Student: The target is restriction endonuclease subunit S from Alphaproteobacteria: METKYNIGDIFLRGFAYPTEWEVINIKLINDIVHYELKDVRSPKSVVLSEWALIKDDSWKFHKSGNSVNQQED

The starting nanobody is: EVQLVESGGGLVQPGRSLTLSCAASGSYDSDDVDGWYRQAPGKQRELVAAIYEDRTNYADSVKGRFTISRDNAKNSIYLQMNSLRPEDTALYYCAREVFGYSVKVYWGQGTQVTVSS

Folding the sequences together gives this model.
Amino acid sequence: METKYNIGDIFLRGFAYPTEWEVINIKLINDIVHYELKDVRSPKSVVLSEWALIKDDSWKFHKSGNSVNQQED
Amino acid sequence: EVQLVESGGGLVQPGRSLTLSCAASGSYDSDDVDGWYRQAPGKQRELVAAIYEDRTNYADSVKGRFTISRDNAKNSIYLQMNSLRPEDTALYYCAREVFGYSVKVYWGQGTQVTVSS
Repeated sequence: METKYNIGDIFLRGFAYPTEWEVINIKLINDIVHYELKDVRSPKSVVLSEWALIKDDSWKFHKSGNSVNQQED
Repeated sequence: EVQLVESGGGLVQPGRSLTLSCAASGSYDSDDVDGWYRQAPGKQRELVAAIYEDRTNYADSVKGRFTISRDNAKNSIYLQMNSLRPEDTALYYCAREVFGYSVKVYWGQGTQVTVSS
């Protein structure tokens, strides 16, 4: 499965006070790639489709994590 | 579902102080981010100050002079502006970023601040 983002990738969420969120899981839901993102400073997490994460202005790719091809099952 | 109304703008002399207020109606959540933005004629809107929980962030041009604060009980946000300069002249907007999977931003209509002799 090829995905645009990898486990360990960090996104910034928000505009005036951005917070860091880490991709901690990648899953298929109805054959659509979804990412589970966890706030690095709290127990909060969200699940977003790949399209939502790409097109939502409130999420911005910040920095790369580990290679996803070696870590996905 | 959030409405924001700014007040407290006006004409002031350089070196003086002004306090802007923003009254919010609708729901409040401690995860929301509140901010003040400004837009001078012919320029893009820029962030001035932001507050999230008890943490604040400021544009470099206003650090040490401006202070953002929030009163959760009154659902109100304030901007204390000290040592005002002509370059602070702008239309000032209050904004609330509502927490969710997507961040929704609600804007007020703005209040004019003019700093001139």

Tutor: All the structures and binding effects here come from computation rather than measurement.

Student: I only have budget for changes that improve binding. Does V105E, in the binder's CDR3, qualify?

Tutor: It doesn't; predicted binding is flat, so V105 stays. Valine rests against target F15, and glutamate keeps that contact, probably through the nonpolar stem of its side chain.

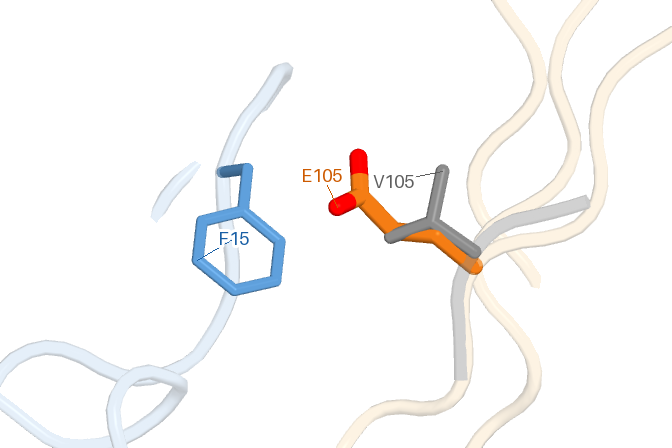
V105E beside target F15, with the old side chain gray, the new one orange and the target blue. The close-ups each come from a single predicted structure, whose polar contacts are dashed; the description keeps to bonds found in a majority of the models.

Student: Would V105T be preferred over the incumbent, our best design so far?

Tutor: No; neither is predicted to bind better. The more polar threonine only grazes target F15, and binder G100 loses its backbone hydrogen bond to target R13. Both losses seem tolerable here.

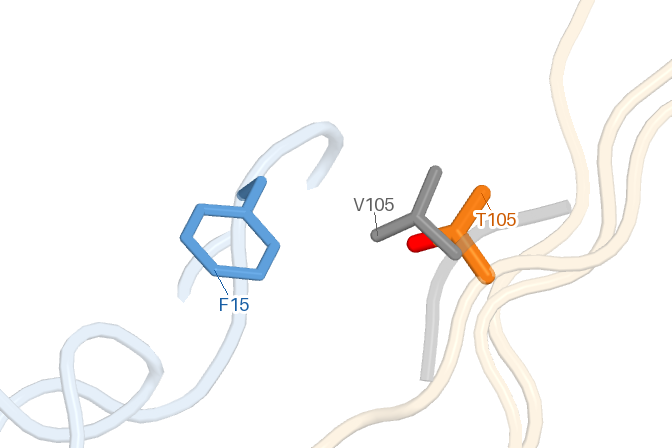
V105T beside target F15.

Student: Does E97M, in CDR3, make this a weaker binder?

Tutor: Yes, weaker in the prediction. Glutamate lies against target F15 and A16 and hydrogen-bonds to their backbone. Methionine lacks the oxygens for those bonds, a plausible cause, though the variant has no reliable pose to inspect.

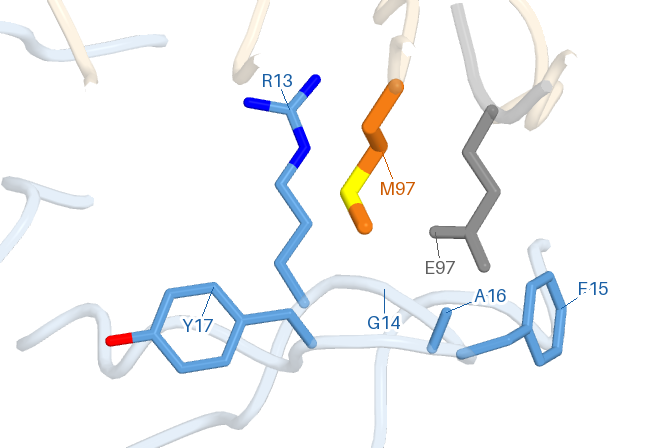
E97M with target R13 through Y17.

Student: If we introduce F99Y in CDR3, should we expect an improvement?

Tutor: Yes, expect a large one, and this becomes the incumbent. Phenylalanine contacts target R13 and W21, whereas tyrosine contacts R13 and G14. Binder Y101 gains a backbone hydrogen bond to target R13. Meanwhile, binder S102 loses its bond to target D56, and binder V103 loses its packing with target R13 and backbone bond to S58. The added hydroxyl may favor a different seating of the loop.

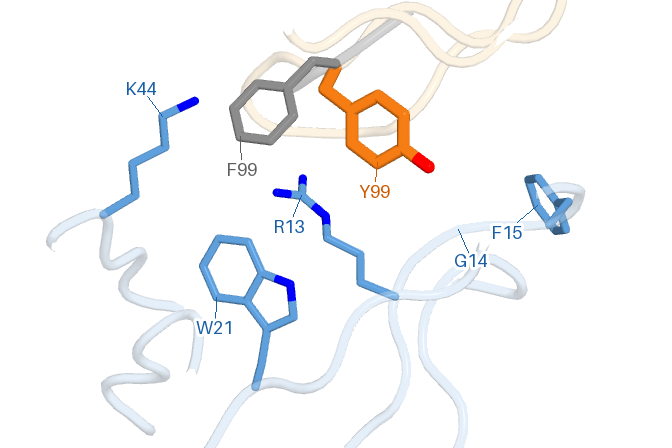
F99Y with target R13, G14, F15, W21 and K44.

Student: How does Y101Q, in the same loop, compare with the incumbent?

Tutor: It probably outperforms it, and is carried forward. Both residues bond through their backbone to target R13. Glutamine trades tyrosine's packing against target L48 for a hydrogen bond to the backbone of target V47, suggesting that an amide suits this strand.

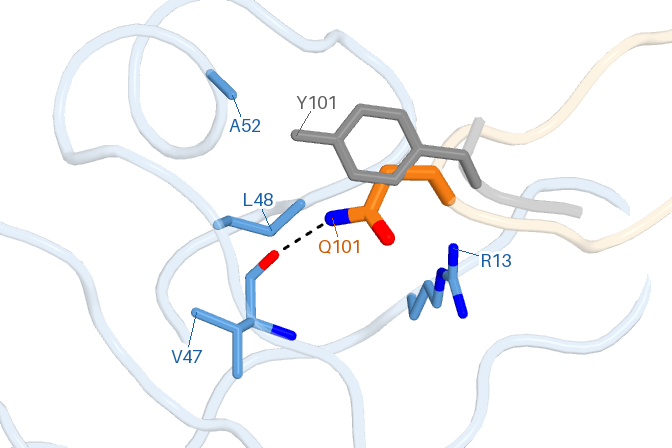
Y101Q with target R13, V47, L48 and A52.

Student: Say we engineer Y52L and N57R into CDR2. Gain, loss, or no real change?

Tutor: A predicted gain, and both join the incumbent. Leucine keeps tyrosine's contact with target Y17 but gives up T19. Arginine lies against Y17, as asparagine does, and its longer side chain adds a hydrogen bond to the backbone of target A16. This step cannot separate their contributions.

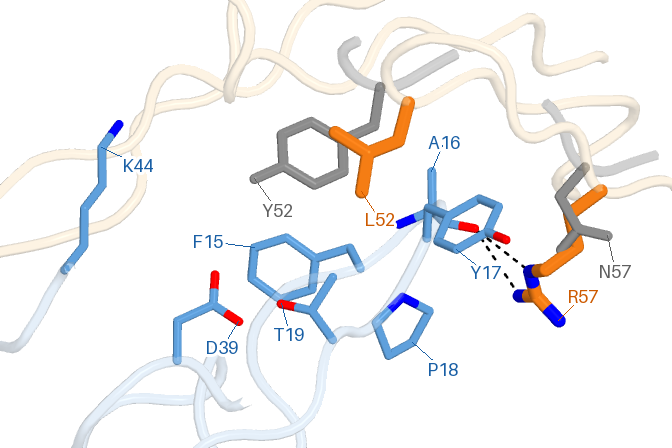
Y52L and N57R with target residues including A16, Y17 and T19.

Student: Does L52F with Y99F earn a place in my budget?

Tutor: It doesn't; predicted binding falls sharply. Binder F52 adds target T19 to the Y17 contact, while binder F99 keeps target R13 but loses G14. Other contacts form, yet CDR1's V33 leaves target A16. Given the earlier F99Y result, the missing hydroxyl is a reasonable suspect, though L52F may contribute.

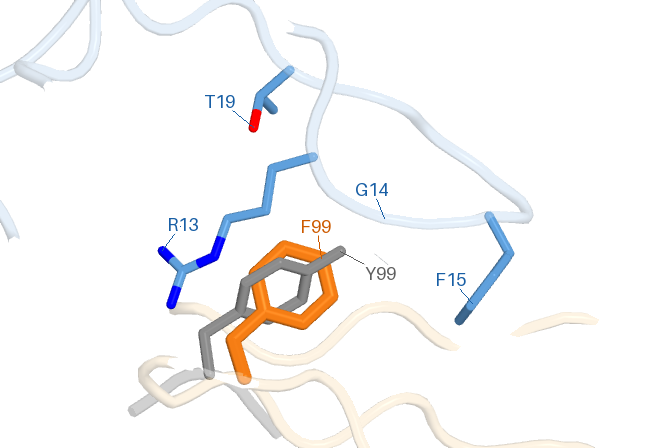
Y99F with target R13, G14, F15 and T19.

Student: Would L52R with Q101Y be preferred for engaging the target?

Tutor: No, the incumbent is predicted to bind better. Arginine reaches target T19 as well as Y17, and tyrosine swaps the bond to target V47 for packing against L48. Binder D31 and V33 also lose packing with target K44 and A16, respectively. That fits the earlier preference for glutamine, without clearing L52R.

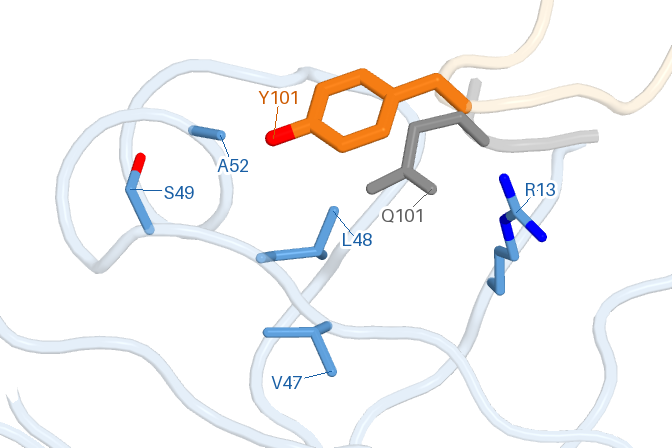
Q101Y with target residues including R13, V47 and L48.

Student: Does R57I weaken the binder?

Tutor: Yes, it is predicted to be far weaker. Arginine contacts target Y17 and donates a hydrogen bond to the A16 backbone. Short, branched isoleucine cannot supply that bond, which may explain the drop, but its placement is too uncertain to tell.

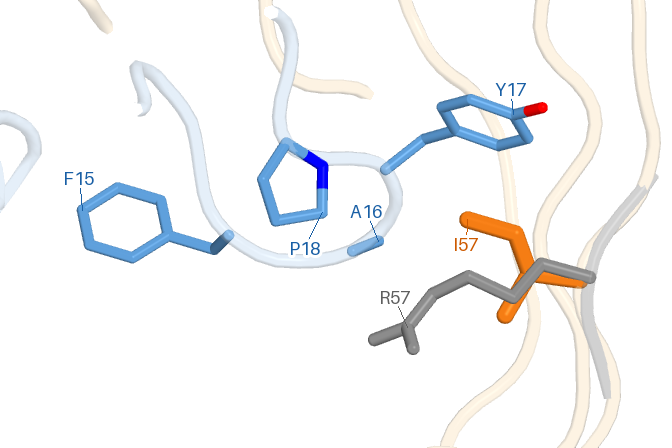
R57I laid onto the earlier design's pose, with target F15 through P18.

Student: Should we expect improvement from T56R in CDR2 together with Y99R?

Tutor: No, expect a decline. Binder position 56 only brushes target Y17 either way. R99 exchanges tyrosine's packing against target R13 and G14 for hydrogen bonds to T19 and the Y17 backbone. These may not repay the lost ring, although the two changes are not isolated.

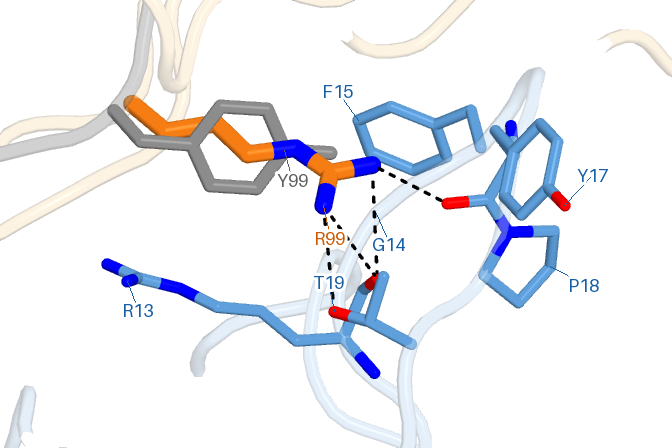
Y99R with target residues including R13, G14, Y17 and T19.

Student: How does S102I, in CDR3, fare against the incumbent?

Tutor: It probably underperforms. Serine and isoleucine both make only glancing contact with target R13 and D56. Farther away, binder D31 loses its packing against target K44, but the local contacts don't explain the decline.

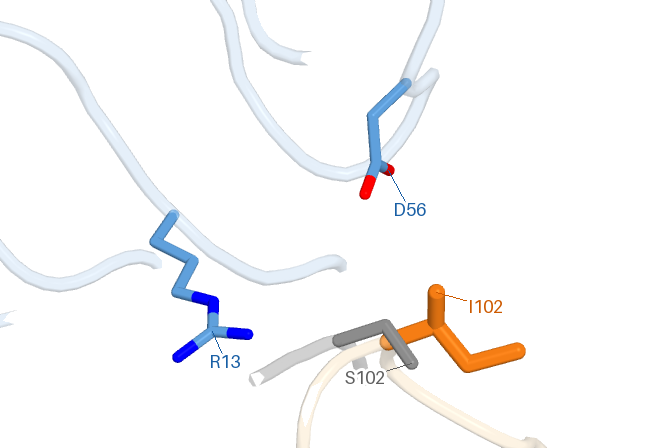
S102I with target R13 and D56.

Student: Say we combine Q101Y and V105A. Gain, loss, or no real change?

Tutor: A large predicted loss. The pose shifts, and Y101 lacks glutamine's bonds to target R13 and V47, merely skimming K44. The small alanine loses valine's contact with target F15. New contacts appear elsewhere, but binder D31's salt bridge to target K44 breaks. Altering both CDR3 positions may leave the loop poorly anchored.

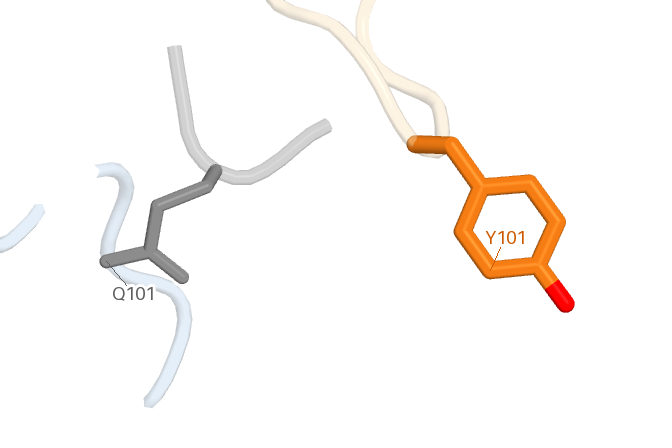
Q101Y with the old binder laid onto the new pose and no target residue near enough to draw.

Student: Is T56F worth my budget?

Tutor: No; computed binding is flat, so threonine stays. The ring hardly reaches target Y17, just like threonine, and binder A50 loses its contact with Y17. Extra bulk here seems to find nothing useful to cover.

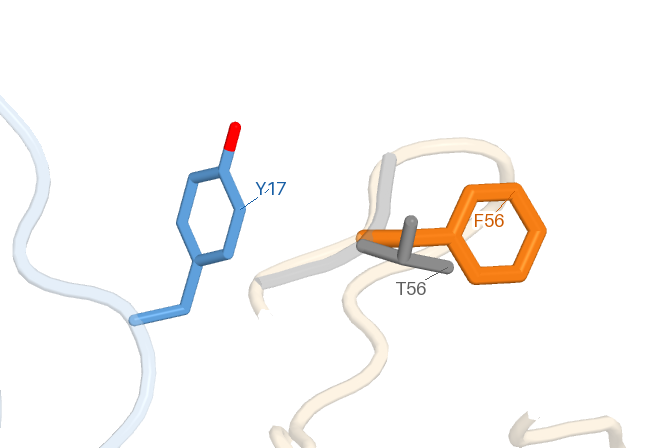
T56F beside target Y17.

Student: Would L52Y with V105D be preferred over the incumbent?

Tutor: No, the incumbent is expected to bind far better. Its L52 and V105 meet target Y17 and F15, while the variant cannot be placed with confidence. Aspartate may bring charge too near the F15 ring, where the longer glutamate is tolerated in the starting design, but either change could be responsible.

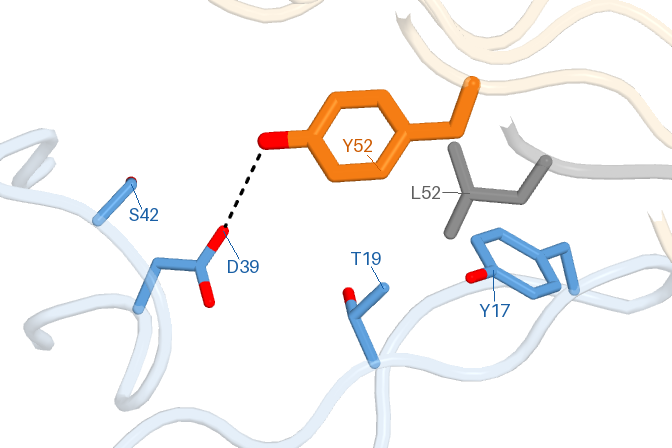
L52Y with target Y17, T19, D39 and S42.

Student: Does V33A, in CDR1, make a weaker binder?

Tutor: Yes, much weaker by prediction. Valine covers target A16 and Y17, whereas alanine scarcely reaches Y17. Binder Q101 also loses its bonds to target R13 and V47, and binder D31 its packing with target K44. Valine's branched side chain may therefore help seat the wider interface.

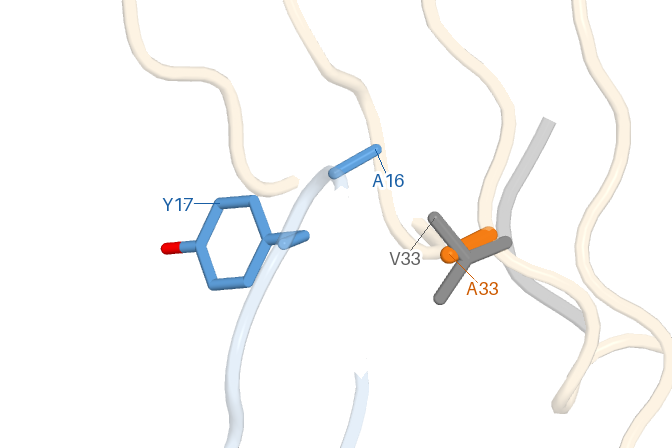
V33A with target A16 and Y17.

Student: If we introduce R55Q in CDR2, should binding improve?

Tutor: No, expect no meaningful change, so R55 stays. Arginine lies against target Y17 and R41, bringing two positive charges close. Glutamine removes that pairing, keeps the Y17 packing and adds a hydrogen bond to it. Losing the R41 contact may offset those benefits.

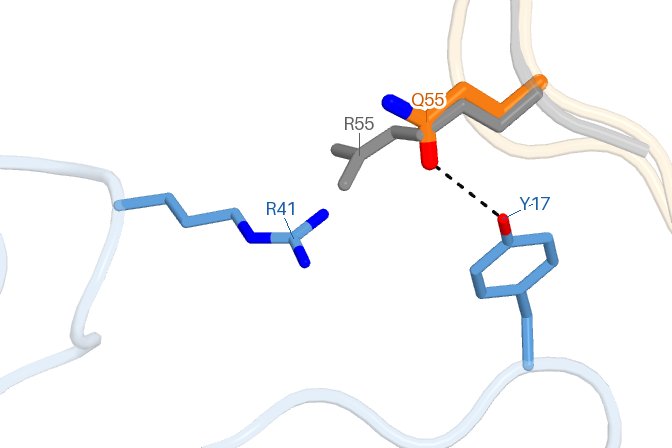
R55Q with target Y17 and R41.

Student: How does a step combining R55Y and R57L compare with the incumbent?

Tutor: It probably underperforms by a wide margin. Both arginines contact target Y17, and no trustworthy pose shows what their replacements do. Leucine cannot reproduce R57's hydrogen bond to target A16, which echoes R57I, though R55Y may also cost something.

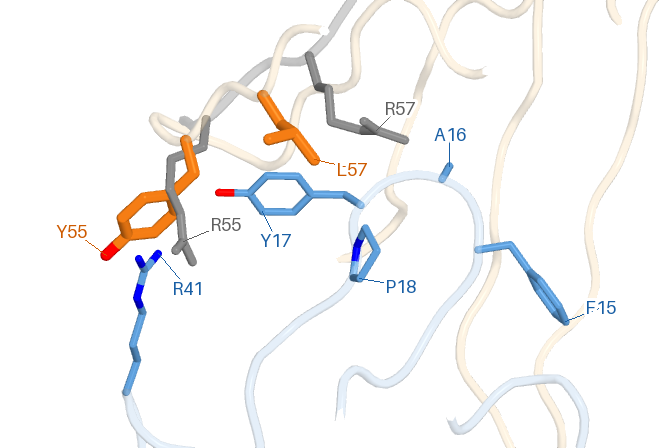
R55Y and R57L with target F15 through P18 and R41.

Student: Which design comes out best overall?

Tutor: The one carrying Y52L, N57R, F99Y and Y101Q. It is predicted to bind far better than the start, with moderate confidence in its modelled interface: EVQLVESGGGLVQPGRSLTLSCAASGSYDSDDVDGWYRQAPGKQRELVAAILEDRTRYADSVKGRFTISRDNAKNSIYLQMNSLRPEDTALYYCAREVYGQSVKVYWGQGTQVTVSS

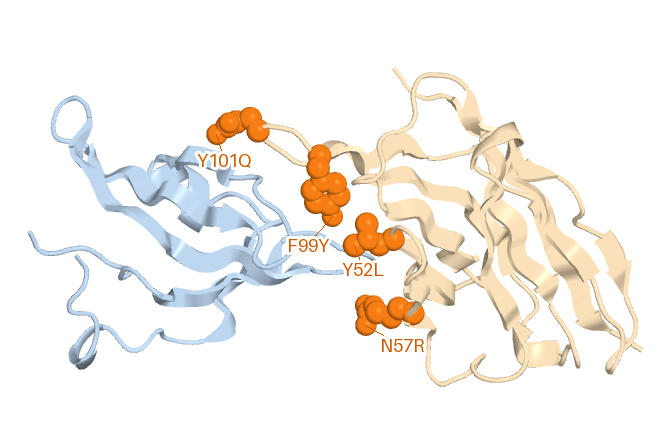
The final complex, with the target pale blue, the binder pale orange and the side chains that differ from the start as orange spheres.

Student: What does this target want from a binder?

Tutor: The predictions favor close packing around target R13 through Y17, combined with hydrogen bonds to the target's backbone. On the binder, that means valine's bulk at 33 against target A16 and Y17, and tyrosine at 99 against target R13 and G14. The bonds come from glutamate at 97, arginine at 57 and glutamine at 101, which reaches target V47. Leucine at 52 is supported only alongside R57, and binder D31's salt bridge is never tested directly.

Binder positions 55, 56 and 105 tolerate the single changes tried, without predicted gain. The predictions argue against shrinking V33, putting hydrophobic side chains in place of E97, R57 or S102, and trading away Y99 or Q101, even when the replacement makes new contacts.